Biochemist: How does a nanobody grip a mostly helical surface where prolines and other nonpolar side chains sit among glutamates and amides? The target is an RpiB/LacA/LacB family sugar-phosphate isomerase from Abiotrophia defectiva.

Target: MKLYITGDHQAQPYLACLKENLNAQPNTFDIEWIDPEEALDPINRYHSLALKTAADPESFGVIIEEFGMASFMIATKTKGLIATTVSDERTAYMSRQHNNAHLITIGPELVSIPQAMRIIKSFLAADYDGGRHQIRVDMLNALC

Starting nanobody: EVQLVESGGGLVQAGGSLRLSCVASGIILEGALNAWYRQPPGNERDWVATILDDLTAYADSVKGRFTVSRDNAKNTLYLQMNSLEPEDTATYYCWDYEYKIWGQGTLVTVSS

Modelled complex:
Amino acid sequence: MKLYITGDHQAQPYLACLKENLNAQPNTFDIEWIDPEEALDPINRYHSLALKTAADPESFGVIIEEFGMASFMIATKTKGLIATTVSDERTAYMSRQHNNAHLITIGPELVSIPQAMRIIKSFLAADYDGGRHQIRVDMLNALC
Amino acid sequence: EVQLVESGGGLVQAGGSLRLSCVASGIILEGALNAWYRQPPGNERDWVATILDDLTAYADSVKGRFTVSRDNAKNTLYLQMNSLEPEDTATYYCWDYEYKIWGQGTLVTVSS
Repeated sequence: MKLYITGDHQAQPYLACLKENLNAQPNTFDIEWIDPEEALDPINRYHSLALKTAADPESFGVIIEEFGMASFMIATKTKGLIATTVSDERTAYMSRQHNNAHLITIGPELVSIPQAMRIIKSFLAADYDGGRHQIRVDMLNALC
Repeated sequence: EVQLVESGGGLVQAGGSLRLSCVASGIILEGALNAWYRQPPGNERDWVATILDDLTAYADSVKGRFTVSRDNAKNTLYLQMNSLEPEDTATYYCWDYEYKIWGQGTLVTVSS
């Protein structure tokens, strides 16, 4: 399964530390780190990641920037993608399990690196419980 | 007042070693995300290394040669630089993520 991760330039020290520690963990995900130094401006970079995630239902996305709000707003404008901004493990887990979220945003201004690792782990460990939640998820996807 | 002060820079021959220090006052470094950056002459600042407690990360250009560490009792951040190359010539800055502050920098010159 594919995991896309990006962030902003000002979060470089945070992203670098997160990258080294995620890579050191045993996992089954093929992690693609998208360099914030790409030519695309931040808005287009976040939107491009959201489009990649939406295009592959076996994939997930994580965006790490400031407070996680700008990337969250951009991701929610992506058709067919359920995204949420999170600052804790339980919200990340439940967004996956109950709402079929495939993309989360995390604000390094709010969330420490150890907590971001726990958030990402909880998000990826959850399975969508499609039975009783599917009608609500279908209605949400129909809005855009 | 919140302040970071770097020291330990100087002139060193290629292959040599240097240890930089960054003393913090007005903030506590324990539990904080701190980094070393460097600015080569005529270039922008580049990220070098990050430390948060036991978690560390390094730029590819310095991995295996540089070690970042922190002494919490002295509220001091260190950068041990080994196997120095002329490309490591730069002004080195320490940085605190929470307060978004820089030190004044310490110059490292590596001669060939």

Structural biologist: It has to cover the nonpolar parts without stranding polar groups, and the starting design has no convincing pose. All structures and binding effects here are computed, with no experimental measurements. Numbering is sequential along each chain, with no antibody scheme.

Biochemist: Take Y97F in the nanobody's CDR3, where the tyrosine has no reliable contacts to describe. Is predicted binding up, down or flat?

Structural biologist: Up. A pose emerges with F97 against target P108 and E109. Shedding the hydroxyl probably makes the ring easier to bury. This becomes the parent sequence, the best so far, on which the next trial builds.

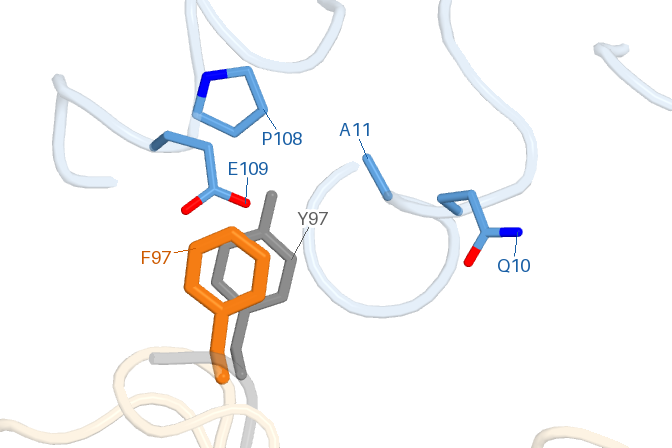
Y97F near target Q10, A11, P108 and E109, with the old side chain gray, the new one orange and target residues blue. Each close-up shows one of several predicted models, with close polar atoms joined by dashes; some don't hold up in repeat predictions, and the text doesn't count them.

Biochemist: In CDR2, T50 touches target P13 and hydrogen-bonds to its backbone, while L52 lies against target I113. Would T50W/L52V be a stronger or weaker binder?

Structural biologist: Much weaker, as predicted, with no credible pose. Tryptophan may be too bulky and cannot reproduce threonine's hydroxyl bond, but either swap could be responsible.

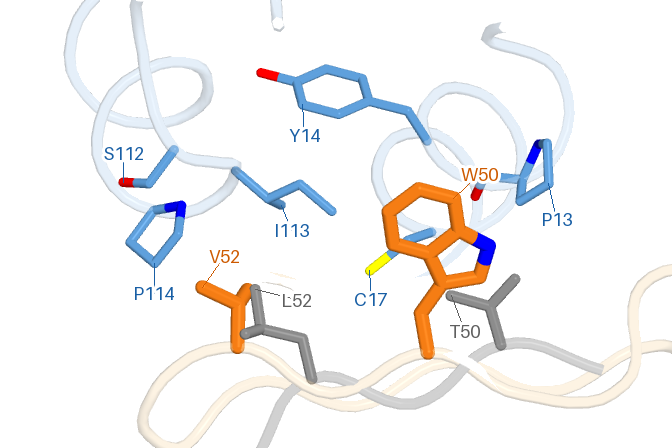
T50W/L52V near target P13, C17, I113 and P114.

Biochemist: K100 in CDR3 forms a salt bridge with target E109. Where does K100S land relative to the parent sequence?

Structural biologist: Far below it in the predictions, without a dependable pose. Serine has neither lysine's charge nor its reach, suggesting that the salt bridge helps anchor the loop.

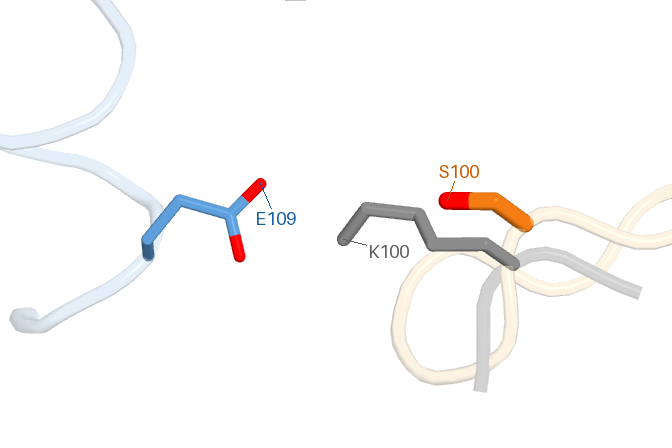
K100S beside target E109.

Biochemist: In CDR2, L55 rests on target C17 and N21, and T56 grazes those residues and E20. Is modelled binding preserved, improved or reduced by L55F/T56S?

Structural biologist: Sharply reduced, and the pose becomes uncertain. A rigid ring may fit poorly in leucine's place, though this trial cannot separate that from losing threonine's methyl.

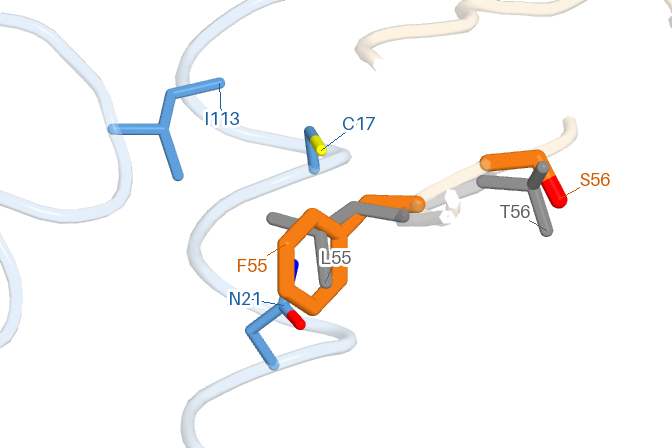
L55F/T56S near target C17, N21 and I113.

Biochemist: Should L55Y, changing only that leucine against target C17 and N21, be avoided?

Structural biologist: Yes, predicted binding drops steeply and no clear pose remains. An aromatic ring is enough to do the damage here, plausibly through its shape and bulk.

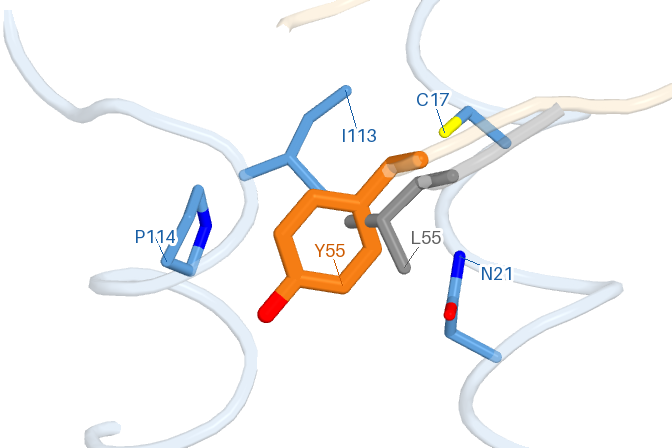
L55Y near target C17, N21, I113 and P114.

Biochemist: L33 in CDR1 contacts target Y14 and I113. Up, down or flat after L33I?

Structural biologist: Far down, computationally, with no trustworthy pose. Isoleucine branches closer to the backbone, which this parent sequence may not accommodate; the contacts alone don't explain it.

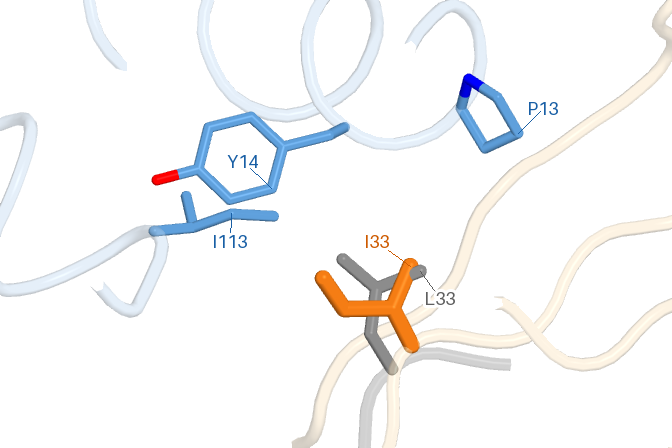
L33I near target P13, Y14 and I113.

Biochemist: Back to L52, lying against target I113. Does L52N make a stronger or weaker binder?

Structural biologist: Much stronger, the model predicts, and it becomes the parent sequence. N52 hydrogen-bonds to the backbone of target I113 and nestles against I113 and P114. Nanobody D53 gains target P114, and L55 gains both I113 and P114. Meanwhile, nanobody A35 and Y37 lose target P13, and W47 loses Q12. The amide probably satisfies a backbone group that leucine could only cover.

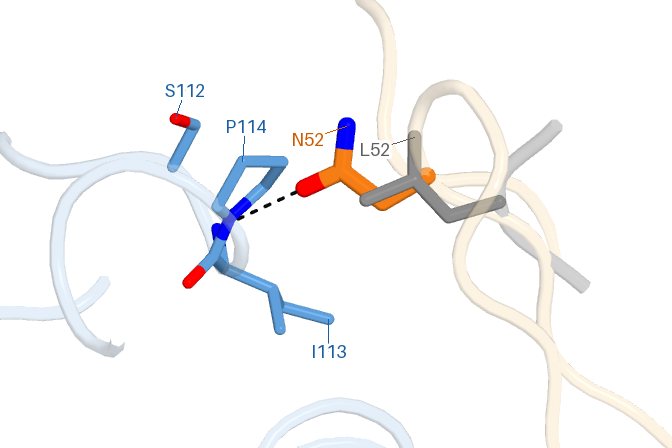
L52N near target S112, I113 and P114.

Biochemist: A35 in CDR1 now only brushes target P13. Where does A35V land?

Structural biologist: Above the parent sequence in the predictions, so we keep it. V35 sits against the proline, although nanobody W95 loses its contact there. The added methyls likely fill a small nonpolar gap.

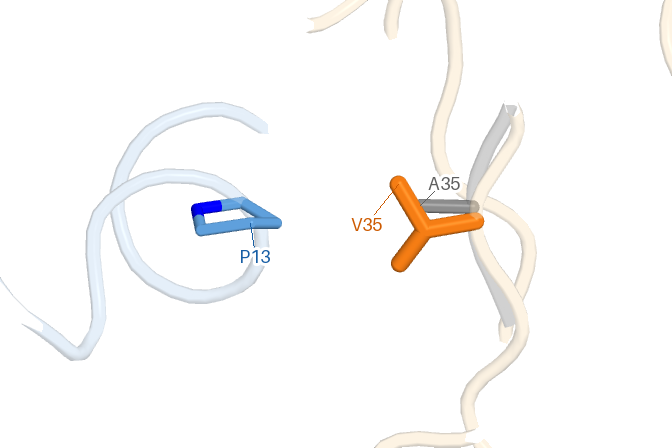
A35V beside target P13.

Biochemist: N52 has its backbone bond and its contacts with target I113 and P114, while T56 makes a backbone hydrogen bond with target N21. Is binding preserved, improved or reduced by N52Y/T56R?

Structural biologist: Reduced, by prediction. Y52 still touches I113 and P114, but R56 only skims target C17, E20 and N21, and both hydrogen bonds disappear. Nanobody D53 and L55 lose target P114, and F97 loses E109. New contacts, from nanobody Y37 and T50 to target P13 and from L55 to C17, apparently don't compensate. Neither swap can be blamed alone.

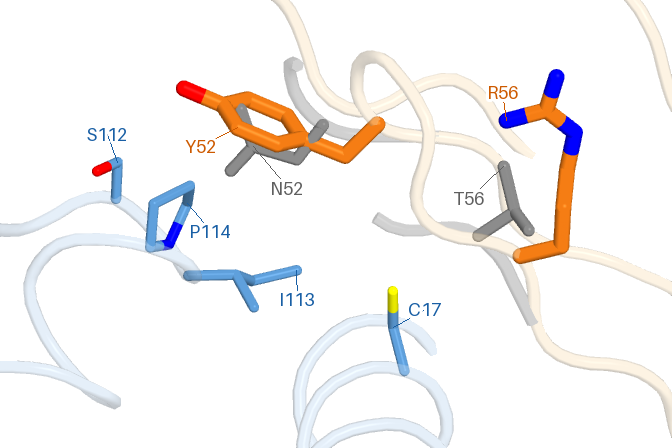
N52Y/T56R near target C17, S112, I113 and P114.

Biochemist: In CDR1, A32 has no lasting target contact, and L33 still meets target Y14 and I113. Should A32G/L33I be avoided?

Structural biologist: No, it boosts predicted binding, and both swaps carry forward. G32 makes no steady contact, and I33 keeps leucine's partners. Nanobody Y58 gains a backbone hydrogen bond with target E20, while F97 trades target E109 for A11 and Y14. Glycine may give the loop freedom to accommodate isoleucine, but the parent sequence has also changed since L33I alone, so credit is uncertain.

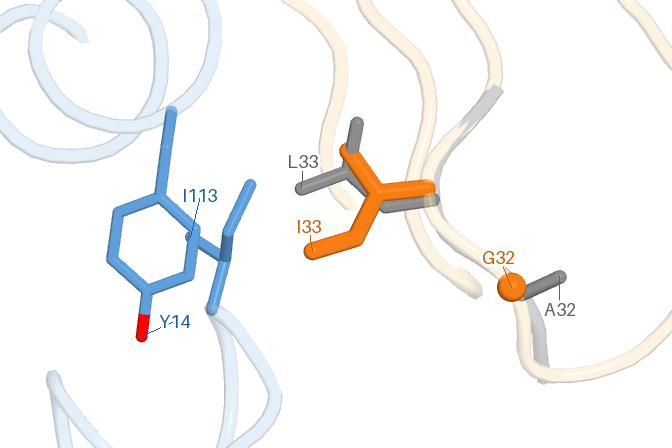
A32G/L33I near target Y14 and I113.

Biochemist: W95 in CDR3 makes only glancing contact with target P13. Up, down or flat after W95Y?

Structural biologist: About flat in the model, so the parent sequence stays. Y95 has no persistent target contact, while nanobody F97 picks up P13. Position 95 seems peripheral enough to tolerate either ring.

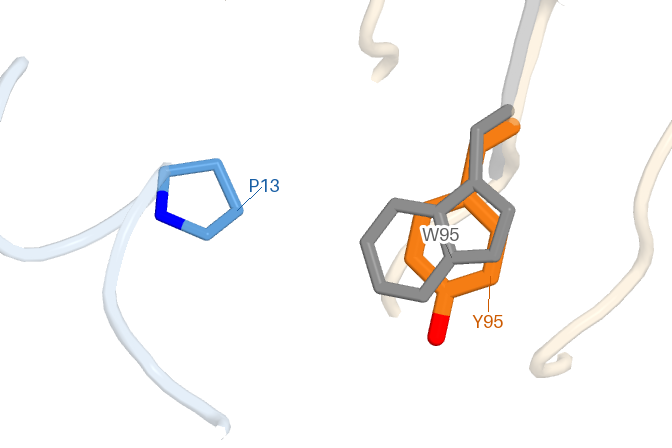
W95Y beside target P13.

Biochemist: F97 lies against target A11, Y14 and P108. Stronger or weaker with F97H?

Structural biologist: Predicted to be much weaker. H97 hydrogen-bonds to the backbone of target P108, but the ring's nonpolar contacts go, as does the bond between nanobody Y58 and target E20. Together with the tyrosine comparison, that suggests this patch prefers a ring without polar groups.

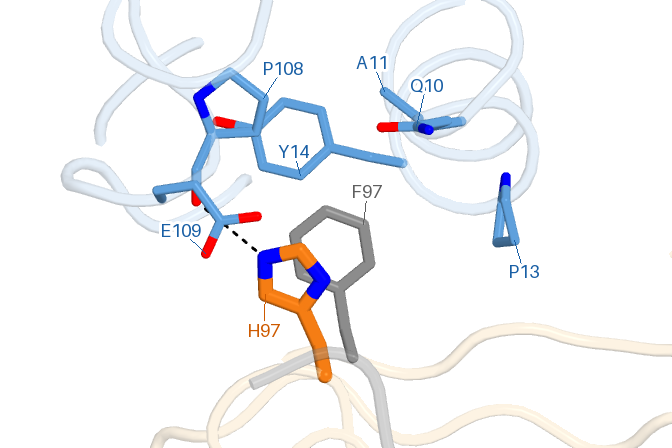
F97H near target A11, Y14, P108 and E109.

Biochemist: With V35 on target P13 and F97 on that same patch, where does V35H/F97I land?

Structural biologist: Far below the parent sequence, computationally, with no settled pose. Histidine could crowd the proline, and isoleucine lacks a flat aromatic face. Either or both might matter.

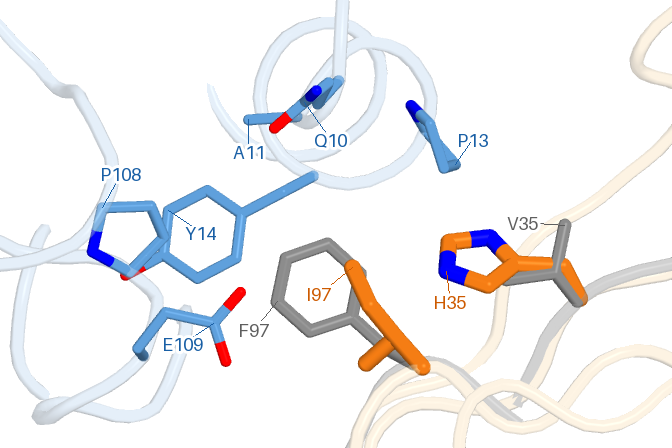
V35H/F97I laid onto the earlier design's pose, near target A11, P13, Y14 and P108.

Biochemist: L55 now spans target N21, I113 and P114. Is modelled binding preserved, improved or reduced by L55G?

Structural biologist: Greatly reduced, leaving no reliable pose. Glycine removes the side chain and may loosen the loop. Since the aromatic variants also fare badly, leucine's intermediate size and shape seem to suit this spot.

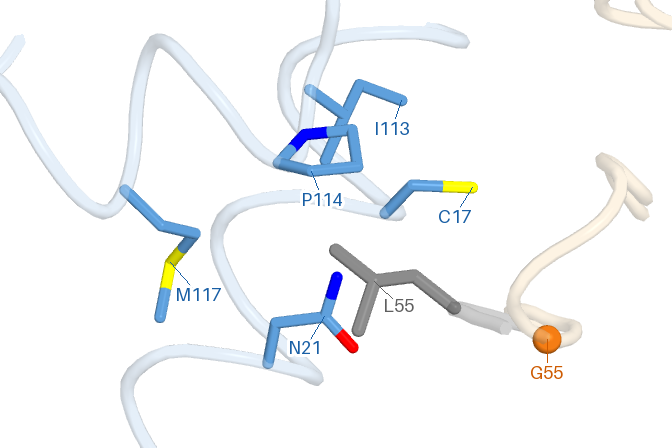
L55G near target C17, N21, I113 and P114.

Biochemist: Should N52Y alone be avoided, given that N52 touches target I113 and P114 and bonds to the I113 backbone?

Structural biologist: Yes, predicted binding falls heavily. Y52 touches target S112, I113 and P114 but loses the hydrogen bond. Nanobody T56 loses its bond with target N21, D53 loses P114, and W47 loses Q12. Nanobody Y37 and T50 gain target P13, and A57 gains A16. The larger ring probably shifts CDR2, and the added contact doesn't replace a well-placed amide.

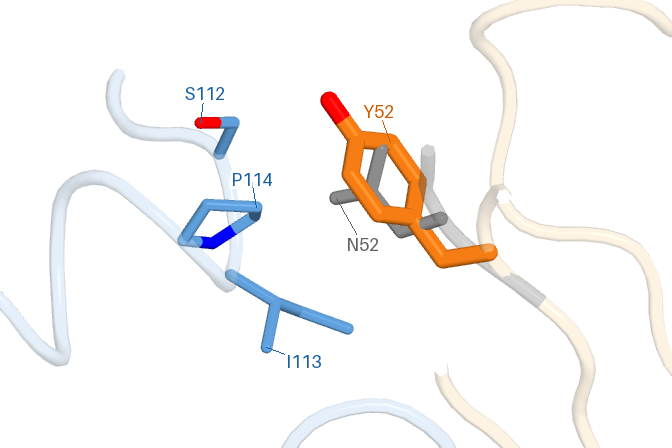
N52Y near target S112, I113 and P114.

Biochemist: Which design comes out best overall?

Structural biologist: The one carrying A32G/L33I/A35V/L52N/Y97F, predicted to bind far better than the start, with a confidently modelled interface.

Final nanobody: EVQLVESGGGLVQAGGSLRLSCVASGIILEGGINVWYRQPPGNERDWVATINDDLTAYADSVKGRFTVSRDNAKNTLYLQMNSLEPEDTATYYCWDFEYKIWGQGTLVTVSS

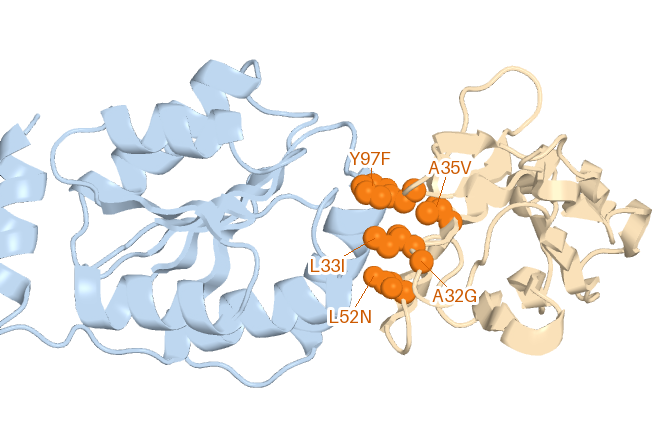
The final complex, with the target pale blue, the nanobody pale orange and side chains that differ from the start as orange spheres.

Biochemist: So what does this target want from a binder?

Structural biologist: The predictions favor closely fitted nonpolar side chains: valine at 35 on target P13, leucine at 55 across target N21, I113 and P114, and phenylalanine at 97 on target A11, Y14 and P108. Isoleucine at 33 covers target Y14 and I113, but is supported only alongside glycine at 32 in the later parent sequence.

They also favor precise polar partners, especially asparagine at 52 for the target's I113 backbone and lysine at 100 for target E109. Nanobody T50 bonds to the target's P13 backbone, and T56 and Y58 make backbone hydrogen bonds with target N21 and E20, respectively. In the framework, W47 covers target Q12, P13 and A16, and K63 pairs with E20. None of those supporting positions is tested alone.

The predictions argue against tyrosine at 52, aromatics or glycine at 55, polar rings at 97, and serine in place of the lysine at 100.